# Reshaping a minibinder for a DUF4926 protein

A leucine on an exposed strand of the target offers a binder two things at once: a greasy side chain to lean on and a backbone to pair with. It belongs to a DUF4926 domain-containing protein from an Acidobacteriota bacterium, approached here with a 74-residue minibinder.

Target sequence: MEIPSKVSIFNKTLEMKGKPGMLIAVNDTGGYYEVVMEVQQRNHTVLFPIGETVVIFNEAVPTIAADFEVER

Starting binder: SRSISRRFVRRAQRLAYRLKREAKEEGAAEVDVYLIPDRELIEEGRLTVYVEAYDENGNQIGVIEVEVPAEEPQ

A model of the two together, with the target as the first chain:
């Protein structure tokens, strides 16, 4: 399990049913996940309480060197 | 500086849920809510509930930001 990682977020209270995001931190002391999501066409760090949020990992971001190499 | 706690995040989530339901009662077809920290710096442990309301066609009909009251240290 790697961070950052593409994830799908499920949270019953907020009615979030598989919303995509990028998990960038797990704060066990504060009891929350930090997930980057697009809000109003900008990336925001969004917090989700551990224990009420199900995080499904889609895999760590694979090597994307080819995409960087296409930069022209 | 104050840190964000589990109790604070859960309280923010309850506020977000209430705001979502109120927006739907006022006519929104879809409402998205997000808990967004105000600052990246460690001097403030504040959260804002960001509420986006949409009509049946997916047009945004409202955006509000509500700061979650901080808990006082004991």
């Amino acid at each position: 399990m790697e961070i950052p990682s593409k994830v799908s977020i499920f949270n019953k209270t907020l009615e979030m049913k598989g919303k995509p995001g990028m998990l960038i931190a797990v704060n066990d002391t504060g009891g929350y996940y930090e997930v980057v999501m697009e809000v109003q066409q900008r990336n925001h760090t969004v917090l989700f309480p551990i224990g009420e949020t199900v995080v499904i990992f889609n895999e760590a971001v694979p090597t994307i060197a080819a995409d960087f190499e296409v930069e022209r | 500086s104050r840190s964000i706690s589990r109790r604070f995040v859960r309280r923010a989530q309850r506020l977000a849920y209430r705001l979502k339901r109120e927006a739907k009662e006022e006519g929104a077809a879809e409402v998205d809510v997000y808990l967004i920290p105000d600052r990246e710096l460690i001097e403030e442990g504040r959260l804002t509930v960001y509420v986006e309301a949409y009509d049946e066609n997916g047009n945004q009909i409202g955006v509000i930001e509500v700061e979650v009251p901080a808990e006082e240290p004991q």

That leucine is target L47. The binder's first strand pairs with it through L35, while the first helix lies across target Y32, P49, L14 and E15. Each variant is compared with the template, the best design so far, and its substitutions carry forward only if it improves on that template. All structures and outcomes here are computed predictions, untested by experiment.

## V9Y and L35K

Changing V to Y at position 9 and L to K at position 35 has a strongly unfavorable predicted effect on binding. In the template, V9 rests on target Y32 and P49, and L35 pairs with target L47. The variant has no reliable placement, and neither substitution can be blamed separately.

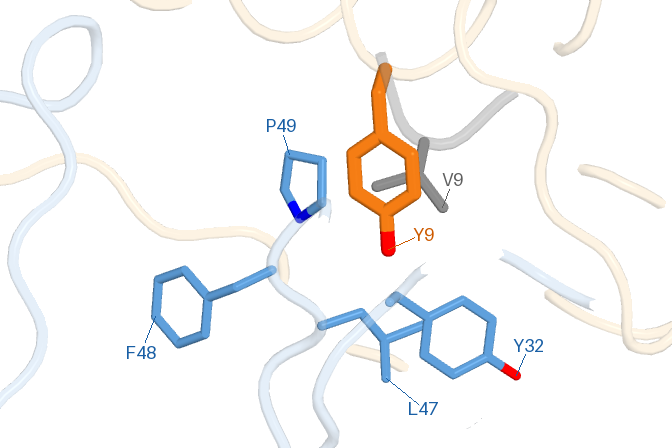
V9Y near target Y32, L47, F48 and P49, with the old side chain gray, the new one orange and target residues blue. Throughout, dashed lines are the polar contacts of just the one model drawn; the discussion ignores those that don't recur across predictions.

## V63L

The variant with V to L at position 63 is predicted to lose affinity. Both side chains touch target Q40. Elsewhere, binder R6 gains a hydrogen bond to the target backbone and binder K20 loses one, a trade that does not clearly explain the decline.

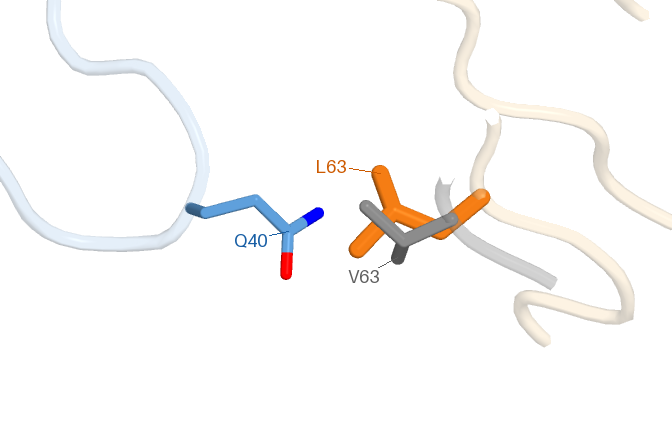
V63L beside target Q40.

## K24Y and D32V

For K to Y at position 24 with D to V at position 32, the model expects binding to rise. Binder position 24 trades a salt bridge with target E15 for a hydrogen bond. Binder D32 only grazes target K19, whereas valine settles against target M16, a plausible nonpolar match. Either substitution could be responsible, and both enter the template.

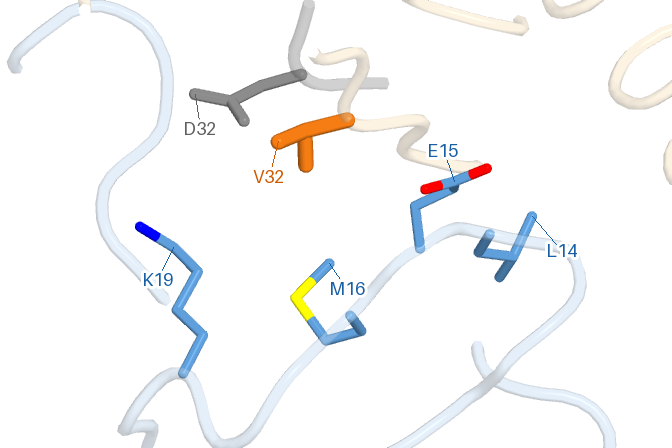
D32V with target L14, E15, M16 and K19.

## V9K and V33L

Substituting V to K at position 9 and V to L at position 33 has a very unfavorable computed effect. The template's valines touch target Y32 and L14, respectively, but the variant cannot be placed with confidence. A charge on the hydrophobic patch around target Y32 is one possible cause.

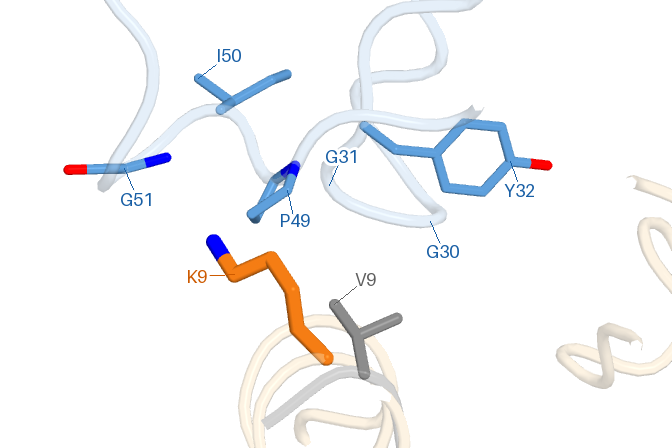
V9K near target G30, G31, Y32 and P49.

## V9W

The variant with V to W at position 9 loses predicted affinity. Tryptophan reaches beyond target Y32 to L47, F48 and P49, and bonds to the backbone of G30 and G31. However, binder S3, I4 and R6 each lose a hydrogen bond, suggesting that the large ring makes room at its neighbors' expense.

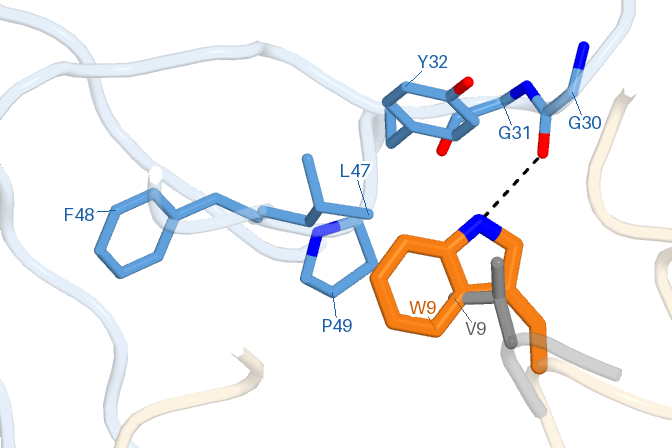
V9W among target G30, G31, Y32, L47, F48 and P49.

## V31L and L41A

For V to L at position 31 and L to A at position 41, the model expects binding to fall sharply. Binder V31 merely brushes target E15, and neither L41 nor the replacements make lasting contact. The interface offers no clear explanation, though the binder's own packing may suffer.

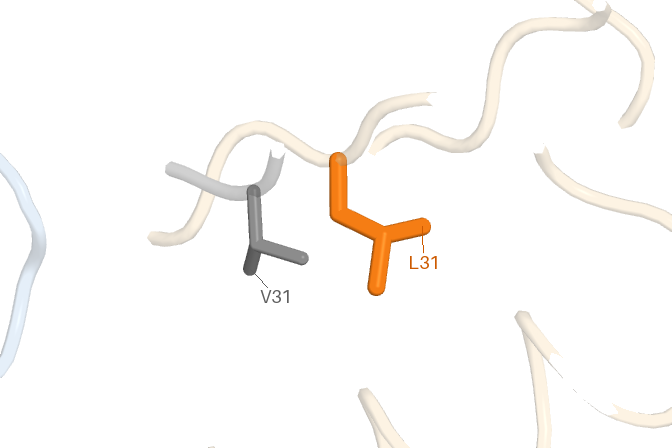
V31L, with no target residue close enough to draw.

## L35R and Q60H

Changing L to R at position 35 and Q to H at position 60 is predicted to be highly unfavorable. In the template, L35 lies against target L14 and Q60 hydrogen-bonds to target Q40. No dependable complex emerges for the variant, perhaps because charged arginine suits the leucine's nonpolar surroundings poorly.

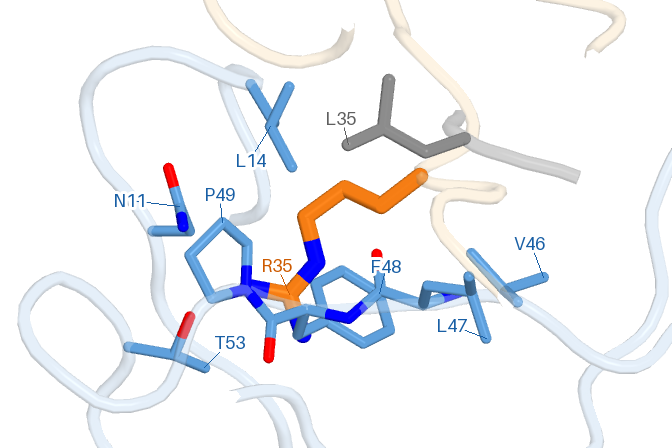
L35R laid onto the template's pose, near target L14, V46, L47 and P49.

## V9I and I36E

The variant with V to I at position 9 and I to E at position 36 is predicted to lose much of its affinity. Binder I9 adds contact with target L47 and P49, and E36 adds a hydrogen bond to its existing neighbor, target H44. Meanwhile, binder S3, I4 and R6 lose hydrogen bonds, which may outweigh those gains.

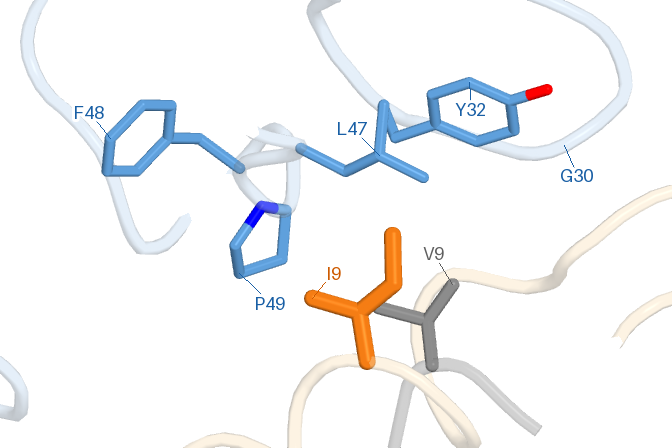
V9I near target Y32, L47, F48 and P49.

## L35I

For L to I at position 35, the model expects binding to hold. Isoleucine preserves the packing against target L14 and the backbone bond to target L47, although the binder's own L47 loses touch with its target namesake. The two similarly sized side chains seem interchangeable here, and the template stays.

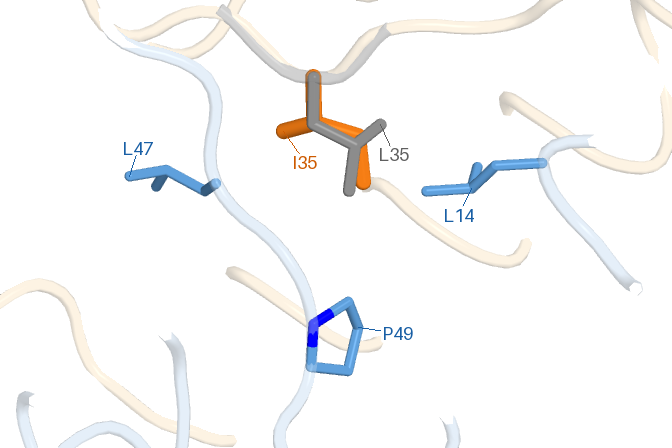
L35I with target L14, L47 and P49.

## V9I

On its own, V to I at position 9 has essentially no predicted effect and is not retained. Isoleucine keeps contact with target Y32 and adds P49. This points to I36E, alone or in combination, as the trouble in the earlier pair, possibly because partly burying a carboxylate is costly.

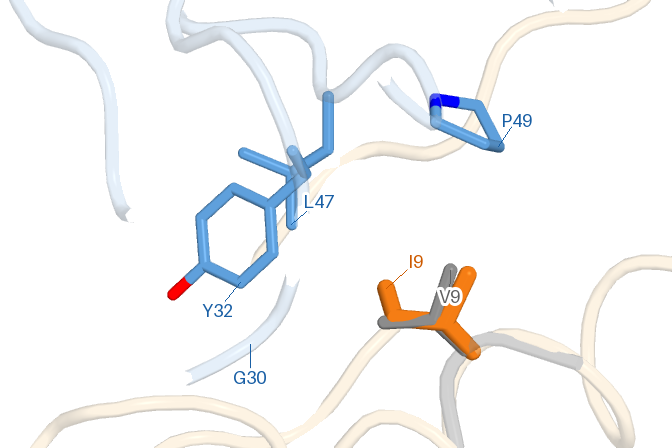
V9I beside target G30, Y32, L47 and P49.

## S3T and L35W

The variant with S to T at position 3 and L to W at position 35 suffers a large loss of predicted affinity. The template's S3 hydrogen-bonds to target N27, and its L35 meets target L14 and L47. The variant finds no convincing pose. Tryptophan may crowd the paired strands, though its effect is not isolated.

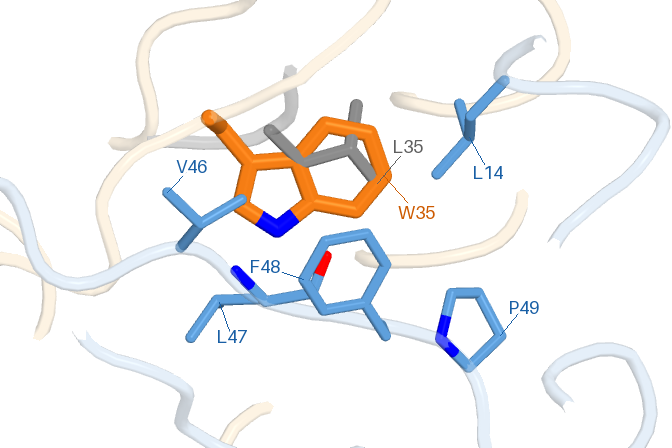
L35W laid onto the template's pose, near target L14, L47, F48 and P49.

## A16K and E30S

For A to K at position 16 and E to S at position 30, the model expects binding to drop steeply. Where alanine skims target L14, lysine forms a salt bridge with target E15 and bonds to the backbone of T13. Binder position 30 loses a faint contact with target K17. The whole binder shifts, and its S3 and I4 lose their holds, so accommodating lysine may disturb distant contacts.

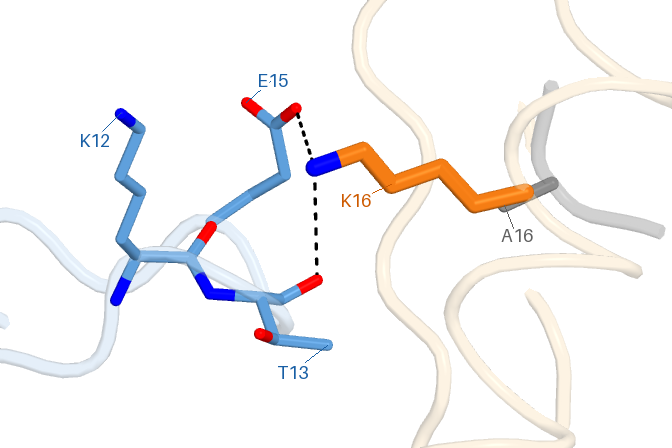
A16K near target K12, T13 and E15, with the old binder laid onto the new pose.

## V32N and P37A

Together, V to N at position 32 and P to A at position 37 have a roughly neutral computed effect. Asparagine only grazes target M16, where valine makes fuller contact, while alanine adds a backbone hydrogen bond with target T45. Binder S3 also loses its bond to target N27. Gains and losses may cancel, and the template is unchanged.

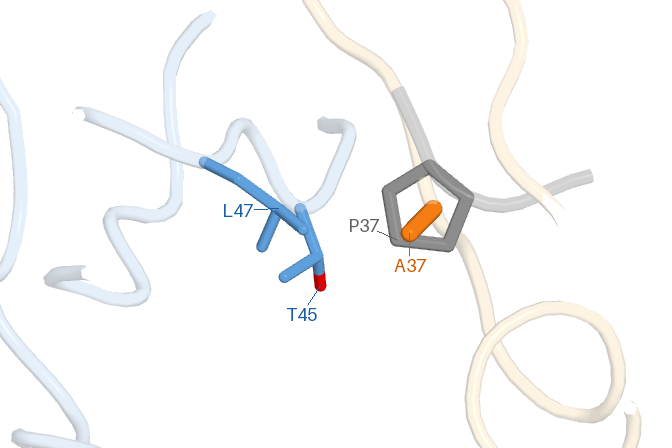
P37A beside target T45 and L47.

## I4V and K20R

The variant with I to V at position 4 and K to R at position 20 keeps its predicted affinity. Binder V4 still holds target Y32 and also touches L47. Arginine reproduces lysine's salt bridge with target E15 and its bond to the T13 backbone. These conservative substitutions are not carried forward.

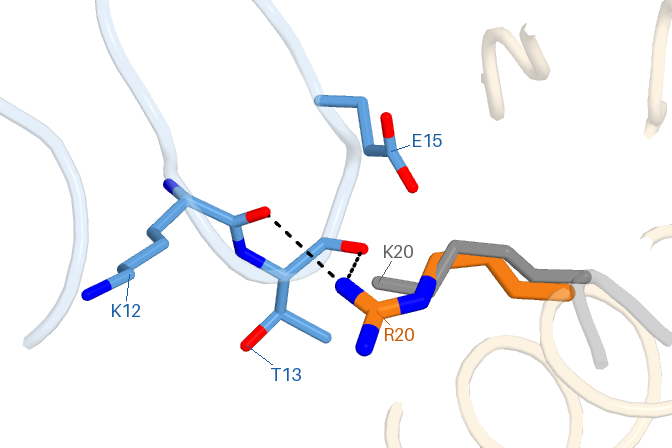
K20R with target K12, T13 and E15.

## Q13K and V33L

For Q to K at position 13 and V to L at position 33, the model expects binding to fall a long way. The template's Q13 touches target P49 and hydrogen-bonds to target E52, while its V33 pairs with target L14. Lysine might seem a natural partner for that glutamate, but the variant has no trustworthy pose, leaving the cause open.

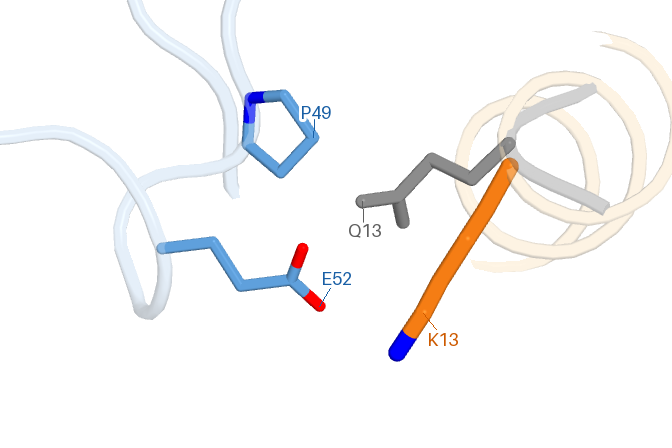
Q13K laid onto the template's pose, beside target P49 and E52.

## V33L and L35I

Combining V to L at position 33 with L to I at position 35 has a favorable predicted effect, and both join the template. Each keeps its backbone bond and its packing against target L14. Binder K20 gains a bond to the target K12 backbone, and binder V63 meets target Q40.

Since L35I alone is neutral, the gain probably comes from L33 or from the pair's joint fit around target L14. It also casts suspicion on the lysines that accompany V33L in earlier variants.

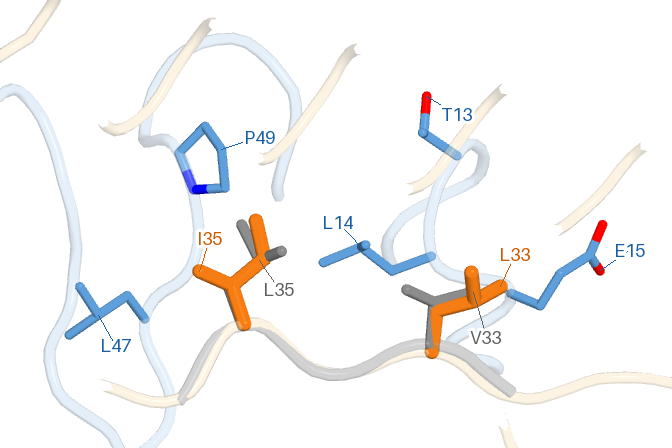
L35I and V33L with target T13, L14, E15, L47 and P49.

## P37A

The variant with P to A at position 37 gains predicted affinity and becomes the template. Alanine keeps the contact with target L47 and adds a backbone hydrogen bond with target T45. Proline lacks a backbone NH, so supplying one plausibly extends the strand pairing. Binder V9 and I35 also gain packing against target L47, and binder D38 bonds to target H44. The earlier neutral result with A37 may reflect the accompanying V32N or the different template.

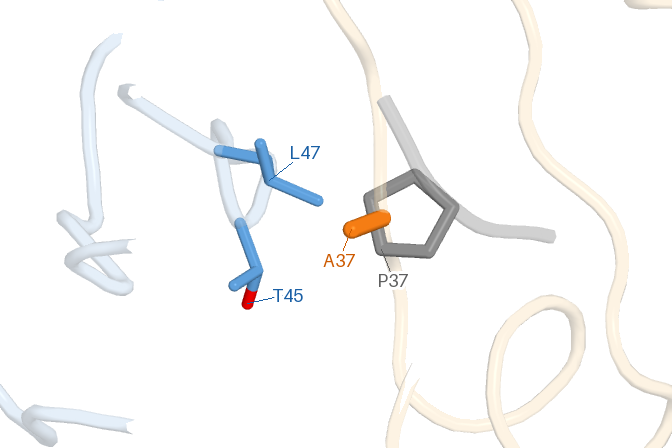
P37A with target T45 and L47.

## E26N and Y50L

For E to N at position 26 and Y to L at position 50, the model expects binding to stay about level. Binder position 26 has no stable target contact either way. Leucine covers target V39 and Q40 as tyrosine does, suggesting that the ring is dispensable. The template stands.

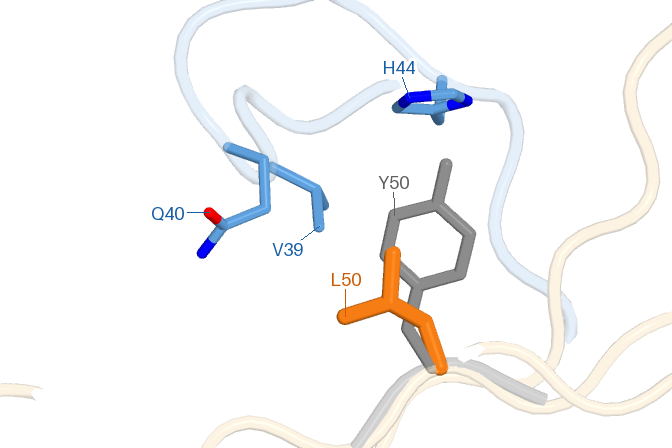
Y50L near target V39, Q40 and H44.

## V51A and Q60E

Changing V to A at position 51 and Q to E at position 60 has little predicted effect, so neither is kept. Binder position 51 makes no persistent target contact before or after. Glutamate, like glutamine, can accept a hydrogen bond, and the link to target Q40 survives.

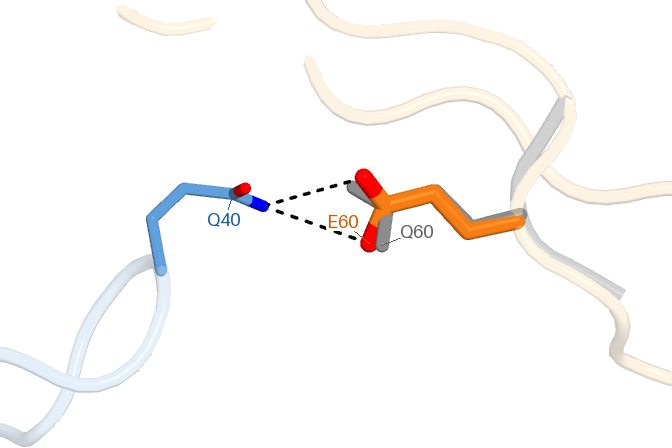
Q60E beside target Q40.

## The resulting design

The best design carries K24Y, D32V, V33L, L35I and P37A. It is predicted to bind far better than the starting binder, with a confidently modelled interface.

Final sequence: SRSISRRFVRRAQRLAYRLKREAYEEGAAEVVLYIIADRELIEEGRLTVYVEAYDENGNQIGVIEVEVPAEEPQ

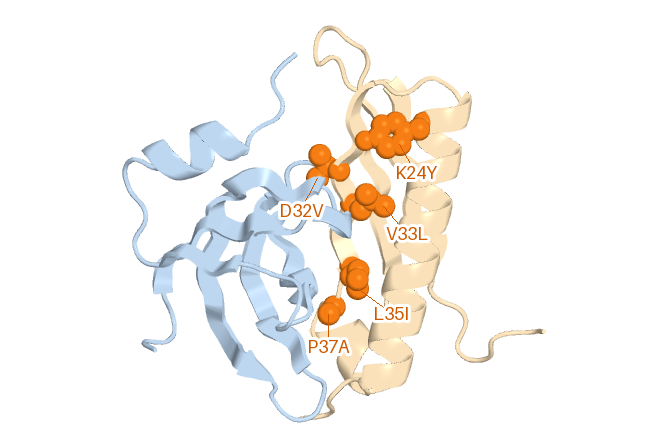
The final complex, with the target pale blue, the binder pale orange and side chains that differ from the start as orange spheres.

## What this target wants from a binder

The predictions favor a strand that pairs with the target's backbone: binder position 33 with target L14, 35 with L47, and 37 with T45. They support leucine at 33 together with isoleucine at 35, and alanine over proline at 37. Alongside, binder Y34 covers target M16, K19, V39 and V46, while binder I36 and D38 meet target H44.

On the helix, the predictions favor valine or isoleucine at position 9 against target Y32, and lysine or arginine at 20 facing target E15. Binder Q13 and Y24 supply hydrogen bonds to target E52 and E15. At the edges, valine or isoleucine fits binder position 4, tyrosine or leucine fits 50, and glutamine or glutamate fits 60.

The model disfavors tryptophan at binder position 9. With less certainty, because the substitutions come in pairs, it also disfavors charge or aromatic bulk at 9 and 35, lysine at 13 or 16, and glutamate at 36. Extra contacts at one position can accompany weaker predicted binding when the binder's N-terminal residues lose their hold around target Y32.